# Substitutions in a minibinder against a HicB family antitoxin

The surface this binder covered was largely polar: helices and loops rich in threonine, lysine and aspartate, with an asparagine and a methionine close together in one patch. It belonged to a type II toxin-antitoxin system HicB family antitoxin from an uncultured Megasphaera species. The 87-residue binder met it with two helices.

Target sequence: MKYAMQYVYPALFAQKKEGGYAIEFPDFPWLHAKGKTWTTAFAAAEEALNRWLWHAEEEGKALPRPTNPAALTPAADAFISLIKADTWEYRKKHDTRTIDRMITLPKWLDTMGQERAINYSMLLQSTLMEMFHHNH

Starting binder: SMIQHLKNKIENLEAKLGSRKQFKQEEADEKAQFEAQLKSMDGGDQEVRDDLEDNAEMAKTSIADYDGNIADLEEQIAEAEAKLAAQ

The predicted pose of the binder on its target:
């Protein structure tokens, strides 16, 4: 399944009676975040959304269409914020898994690469990163 | 060759390991700054104190995440080094 890897979903920030903020996502009822201040609650919401979306992409799950924030009516002491997620950037920071691939090169080209101490793994990784970044 | 493949893999993994160690150190430095500010406040605005406390706790969580990444990368490096030594 092909994913956008950049997403925006609405979140509801509600002030808790015991202090602080609780965040809920209309499109992900099981997903929650919290913070003692609205700014740290926002950071927690970003982290929770990125992490959930990363795992959903890995599992091949269909993602919900974001609820139109104009259709939401928060309580008097709550507000709506849009939370951006970037699972491309999240993977770059957090996904350390690697896989081995066998490659075949023309012998003359391999000789040149070896003479120049080219790290084929790093070259391939950099090239793929650039290619997919442009296609995003 | 398998030898060159393993050398390339180890080099790539070591670069990733280095960056995660740097990220961890940056989080540790920030956590220390938040904690020092809390210690020096002698009271002050509760919202500011709450913010500093939460940021210090978030930094602690980030450090733990980077420790996990570091451990995973060290394991991958050790495995590749063992394979290289067996060549």
């Amino acid at each position: 399944m092909k994913y956008a890897m950049q997403y925006v979903y609405p979140a509801l920030f509600a002030q808790k009676k015991e202090g602080g903020y609780a965040i809920e996502f209309p499109d992900f009822p099981w997903l929650h975040a919290k913070g003692k201040t609205w700014t740290t609650a926002f950071a927690a919401a970003e982290e929770a959304l990125n992490r959930w979306l990363w795992h959903a992409e890995e599992e091949g799950k269909a993602l919900p269409r974001p609820t139109n924030p104009a259709a939401l009516t928060p309580a008097a002491d709550a507000f709506i914020s849009l939370i951006k997620a970037d699972t491309w950037e999240y993977r770059k920071k957090h996904d350390t898994r690697t896989i081995d691939r066998m490659i075949t090169l023309p012998k003359w080209l391999d000789t040149m690469g070896q003479e120049r101490a080219i790290n084929y793994s790093m070259l391939l990784q950099s090239t793929l990163m650039e290619m997919f970044h442009h296609n995003h | 060759s398998m030898i060159q493949h393993l050398k390339n893999k180890i080099e790539n993994l070591e670069a990733k390991l280095g960056s995660r160690k740097q990220f961890k150190q940056e989080e540790a430095d920030e956590k220390a700054q938040f904690e020092a500010q809390l210690k020096s406040m002698d009271g002050g605005d509760q919202e500011v104190r709450d913010d500093l406390e939460d940021n210090a706790e978030m930094a602690k969580t980030s450090i733990a995440d980077y420790d996990g990444n570091i451990a995973d990368l060290e394991e991958q490096i050790a495995e590749a080094e063992a394979k290289l030594a067996a060549q």

Every structure and every change in binding described here was predicted, and none was measured. Each design was made from, and compared with, the best one so far, called the incumbent. Substitutions always refer to the binder.

## N8T, K16L and M58L

The calculation disfavored N8T, K16L and M58L together. In the starting binder, Asn8 had packed against the target's Asn119 and made a backbone hydrogen bond with it, Lys16 had bonded to target Gln125, and Met58 had rested on target Ala43. The variant had no reliable placement, and no one substitution could be blamed.

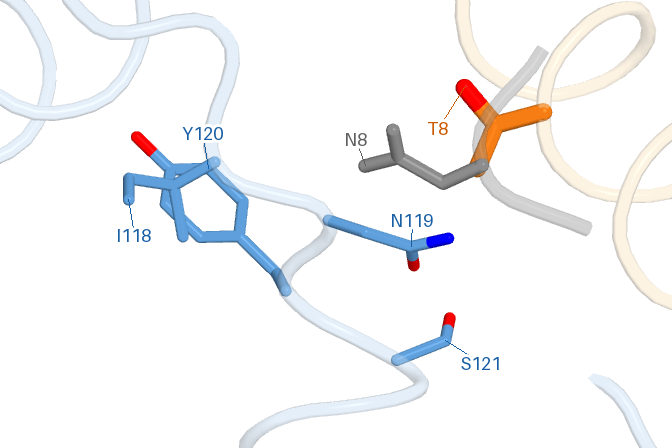
N8T near target Asn119 and Tyr120, with the old side chain gray, the new one orange and target residues blue. The close-ups each come from a single predicted structure, whose polar contacts are dashed; the discussion ignores those that don't recur across predictions.

## N8L, D51N and Q76L

N8L, D51N and Q76L were strongly disfavored, and no convincing complex emerged. Besides Asn8, they altered Asp51, hydrogen-bonded to the target's Thr37 and Thr39, and Gln76, bonded to its Thr98 and Thr96 backbone. Leucine has no polar side-chain group and asparagine lacks aspartate's charge, so several anchors may have weakened at once.

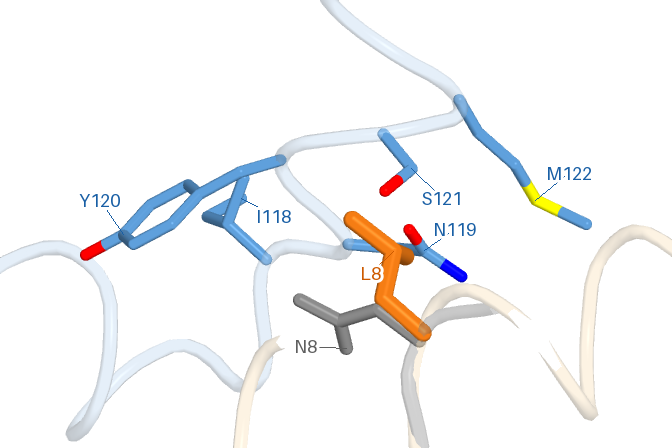
N8L, laid onto the earlier design's pose, near target Asn119 and Met122.

## E11I

On its own, E11I was disfavored. Glu11, on the first helix, had hydrogen-bonded to the target's Asn119 and touched its Met122. Isoleucine might suit a methionine neighbor but cannot make that bond, a possible reason the binding mode became uncertain.

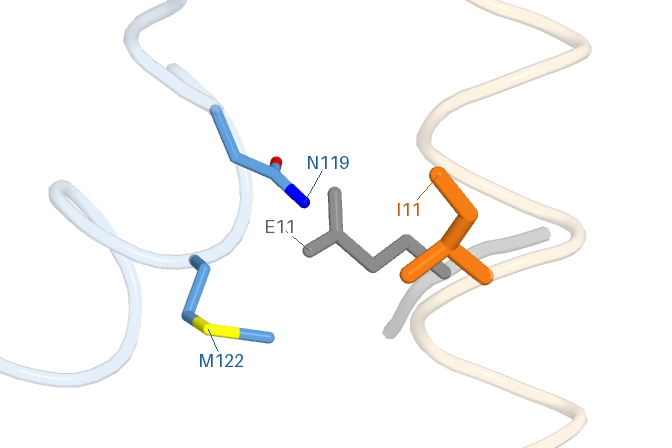
E11I beside target Asn119 and Met122.

## R20H

The calculation also went against R20H. Arg20, further along the first helix, had hydrogen-bonded to the backbone of the target's Lys92 and Lys93. Histidine perhaps neither reached those atoms nor offered enough packing instead, though no dependable structure was available to check.

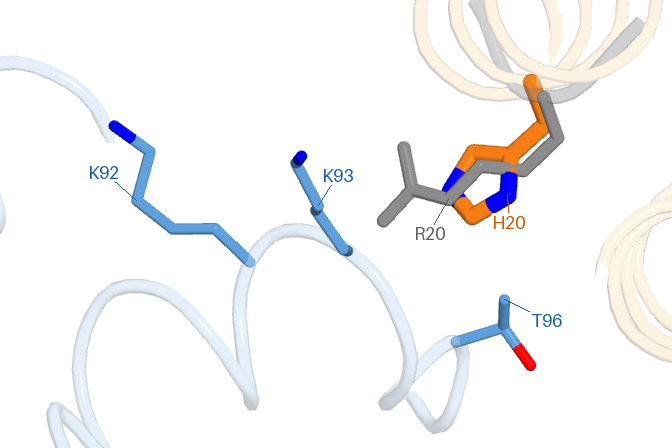
R20H with target Lys92, Lys93 and Thr96.

## K9Y and Q76N

Pairing K9Y with Q76N was heavily disfavored and left the binder's position unresolved. Tyrosine removed the charge behind Lys9's salt bridge to the target's Asp100. Asparagine kept Gln76's amide but was one carbon shorter, possibly too short for target Thr96 and Thr98.

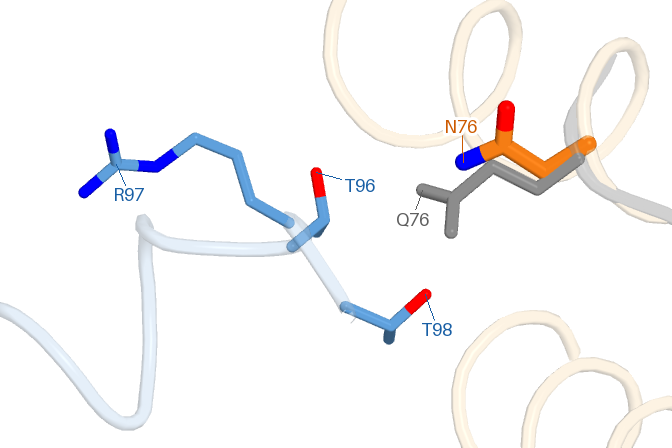
Q76N, laid onto the earlier design's pose, beside target Thr96, Arg97 and Thr98.

## D72T

D72T was disfavored by the calculation. Asp72, on the second helix, had hydrogen-bonded to the target's Thr96. Threonine's hydroxyl is uncharged and closer to the backbone, so it may have been a poor stand-in; the complex was not modelled with confidence.

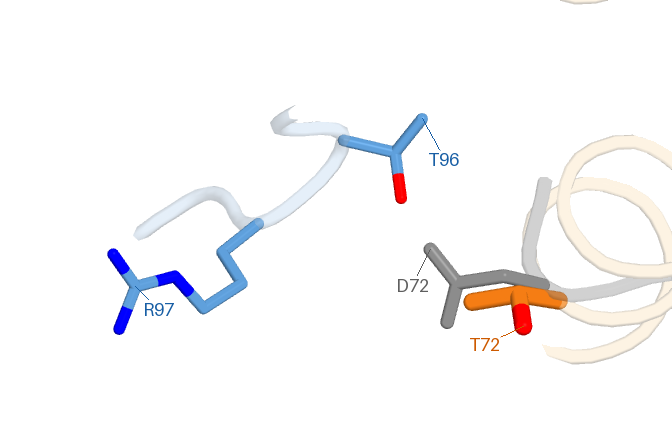
D72T near target Thr96 and Arg97.

## E11V

E11V was disfavored too, again without a trustworthy pose. Like isoleucine, valine offered no replacement for Glu11's hydrogen bond to the target's Asn119, which suggested that a branched hydrocarbon did not suit this spot.

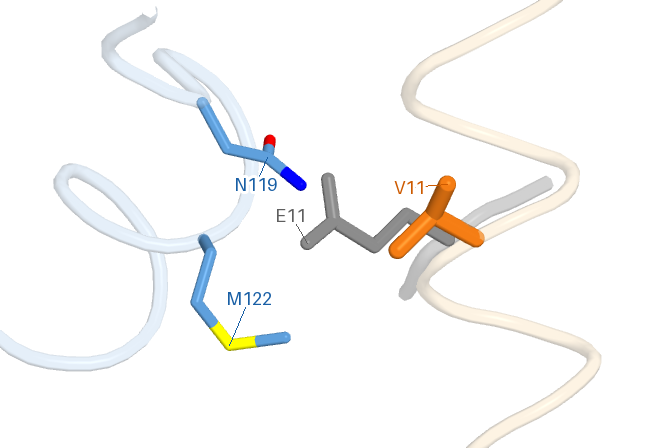
E11V beside target Asn119 and Met122.

## R20F and D51E

The calculation favored R20F with D51E, and this design became the incumbent. Phe20 traded arginine's backbone bonds for packing against the target's Lys93 and Thr96, whose side-chain carbons can support an aromatic ring. Glu51 kept the bond to target Thr39 but not Thr37, and binder Lys16 lost its bond to target Gln125. The new packing was a plausible source of the gain, but neither substitution was tested alone.

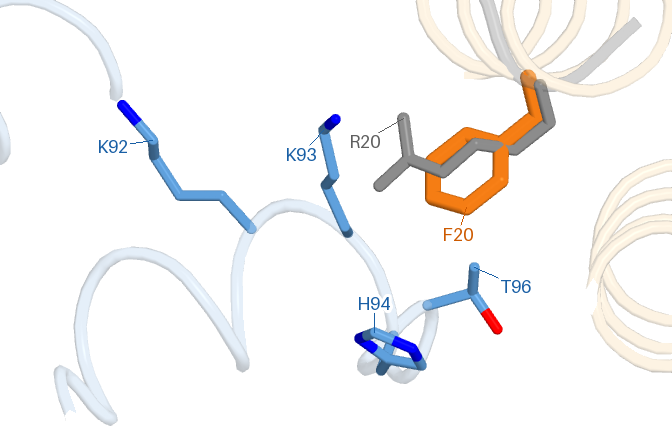
R20F among target Lys92, Lys93, His94 and Thr96.

## N8S and E11Q

N8S combined with E11Q was disfavored. Ser8 only grazed the target's Asn119, where Asn8 had both bonded and packed. Gln11 preserved a hydrogen bond to that residue but lost glutamate's packing on it and on target Met122. These conservative changes apparently left the patch too thinly covered.

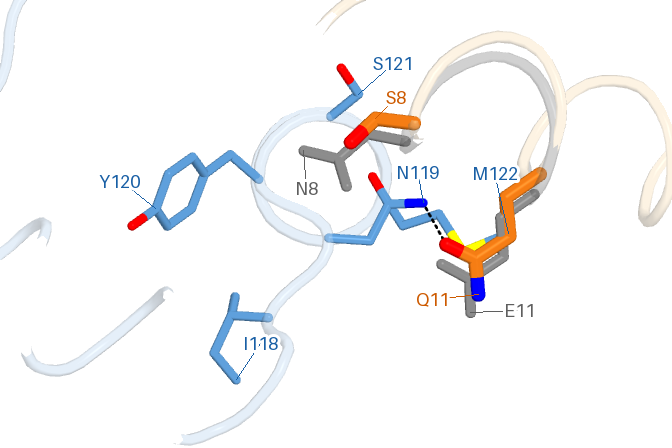
N8S and E11Q facing target Ile118 through Met122.

## N8S and K9Y

With N8S and K9Y, the calculation was strongly unfavorable and found no credible arrangement. The pair shortened the binder's contact with target Asn119 and removed the positive charge facing target Asp100. Both designs containing K9Y fared very poorly, though each carried a second change.

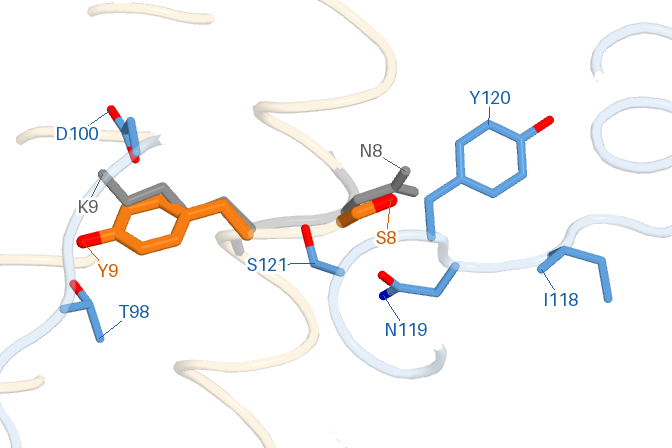
N8S and K9Y, laid onto the earlier design's pose, near target Asp100 and Asn119.

## K9H, E11T and E53S

K9H, E11T and E53S were disfavored by a wide margin, with no reliable structure. Lys9 and Glu53 had formed salt bridges with the target's Asp100 and Lys36, respectively, which mostly neutral histidine and uncharged serine would hardly sustain. Threonine also shortened the binder's reach toward target Asn119.

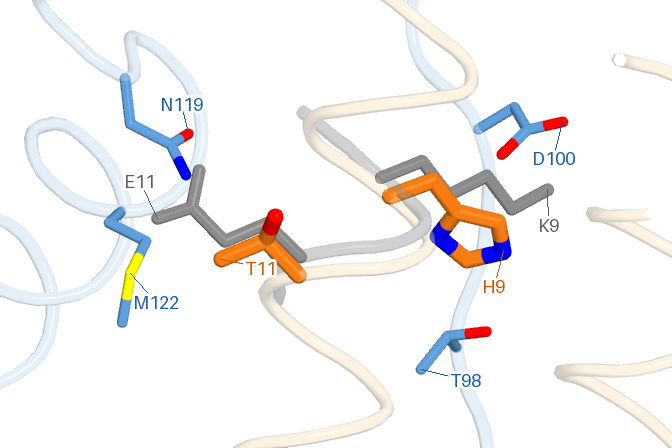
E11T and K9H with target Thr98, Asp100, Asn119 and Met122.

## H5F

H5F was favored and joined R20F and D51E in the incumbent. Both His5 and Phe5, near the start of the first helix, packed against the target's Asp100. The larger, less polar ring may have fitted better, but the contacts alone did not explain the gain.

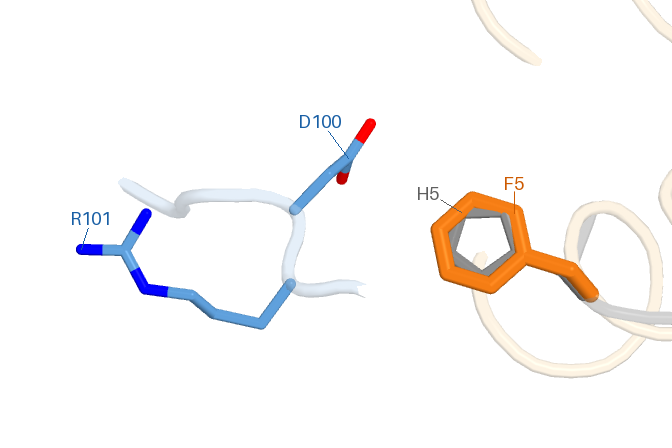
H5F next to target Asp100 and Arg101.

## N12V

The calculation favored N12V, which was carried forward. Asn12 had touched the target's Met122 and bonded to its Gln125; Val12 gave up the bond and packed against target Ser121 and Met122. A compact nonpolar group probably suited the methionine better. Elsewhere, binder Lys16 gained a bond to the target's Asp95 backbone, and binder Glu11 lost contact with Met122.

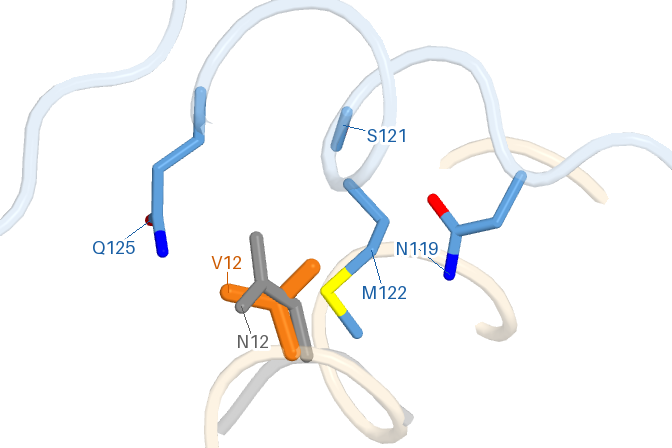
N12V with target Asn119, Ser121, Met122 and Gln125.

## L13H, E53W and D54Y

Together, L13H, E53W and D54Y were sharply disfavored, and the binder could not be placed with confidence. Leu13 had only brushed the target's Thr98. Glu53, however, had paired with target Lys36, while Asp54 had bonded to that lysine's backbone and to target Thr40. Two bulky aromatics in place of these acids likely disrupted the network.

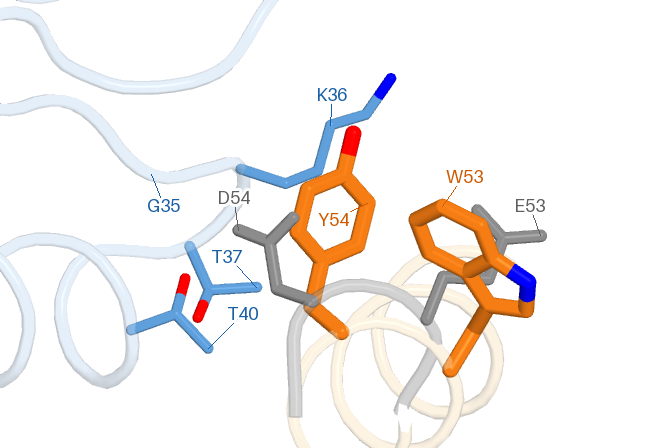
D54Y and E53W near target Gly35, Lys36, Thr37 and Thr40.

## Q4R, E51D and Y66F

Q4R, E51D and Y66F were favored as a set, and all three entered the incumbent. Gln4 had scarcely reached the target's Gln114, whereas the longer Arg4 bonded to it and packed against it. Returning to Asp51 restored the bond to target Thr37 alongside Thr39. Phe66, like Tyr66, only skimmed target Lys93. The added bonds offered an explanation, but the credit could not be divided.

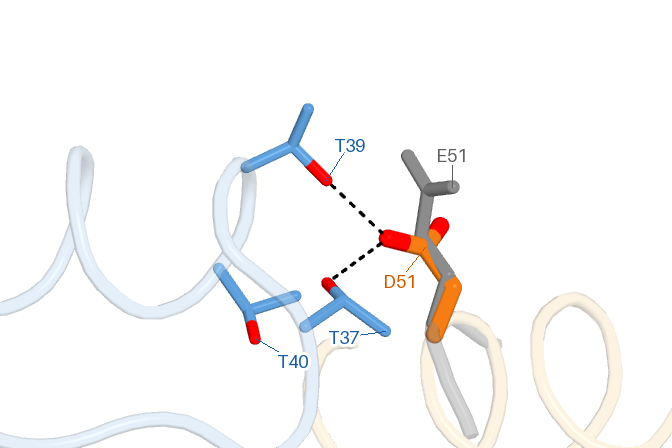
E51D beside target Thr37, Thr39 and Thr40.

## D51G

D51G was disfavored. Asp51's hydrogen bonds to the target's Thr37 and Thr39 gave way to a faint contact with Thr37. Glycine has no side chain to meet those hydroxyls and tends to destabilize helices, and either effect could have contributed.

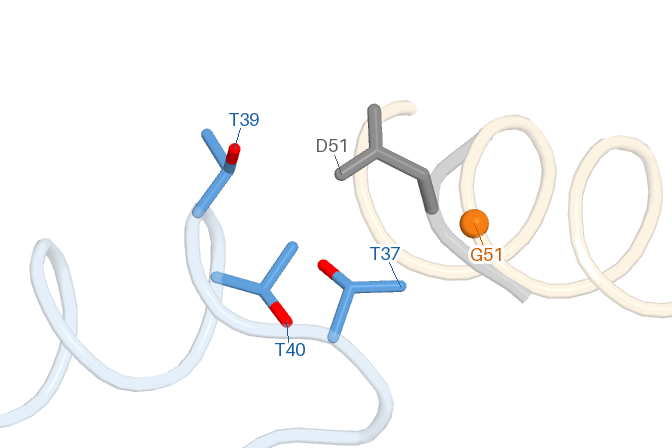
D51G with target Thr37, Thr39 and Thr40.

## E11L

The calculation disfavored E11L. Leu11 made only marginal contact with the target's Asn119, where Glu11 had hydrogen-bonded. Leucine is comfortable in helices, so this result, with those for isoleucine and valine, pointed to the missing polar group.

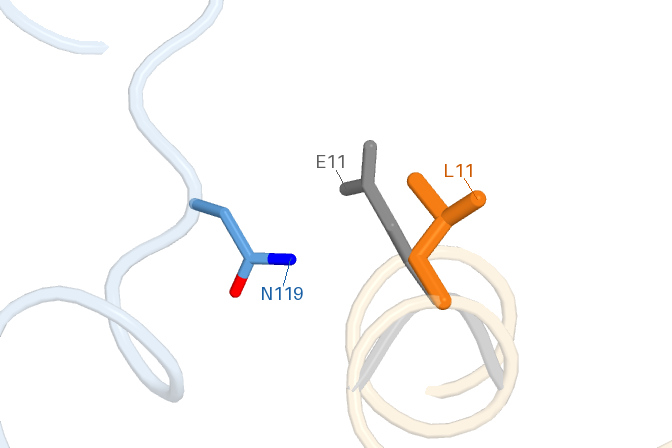
E11L beside target Asn119.

## What this target wants from a binder

The best design carried Q4R, H5F, N12V, R20F and Y66F, with position 51 back at aspartate. It was strongly favored over the start, and its interface was confidently predicted.

Final binder: SMIRFLKNKIEVLEAKLGSFKQFKQEEADEKAQFEAQLKSMDGGDQEVRDDLEDNAEMAKTSIADFDGNIADLEEQIAEAEAKLAAQ

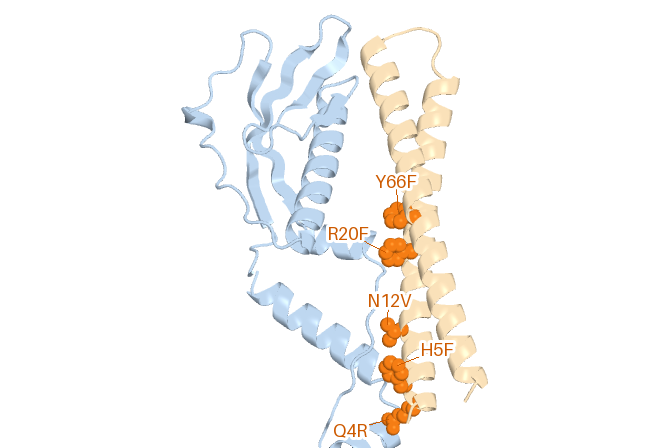
The final complex, with the target pale blue, the binder pale orange and side chains that differ from the start as orange spheres.

On the binder's first helix, the predictions favored selective nonpolar packing: phenylalanine at 5 against target Asp100, and valine at 12 against target Ser121 and Met122. Phenylalanine at 20, on target Lys93 and Thr96, and arginine at 4, reaching target Gln114, were favored only in combinations. Among these, the predictions favored keeping binder Asn8 and Glu11 for target Asn119, and binder Lys9 for target Asp100.

On the second helix, they favored acids at 51, 53 and 54, facing the target's Lys36, Thr37, Thr39 and Thr40. They also favored retaining binder Asp72 and Gln76 at the target loop holding Thr96 and Thr98. The evidence for positions 8, 9, 53, 54 and 76 came only from combined substitutions.

The clearest things to avoid, according to the calculation, were aliphatic side chains at 11, histidine at 20, glycine at 51, threonine at 72, and disturbing several polar anchors at once.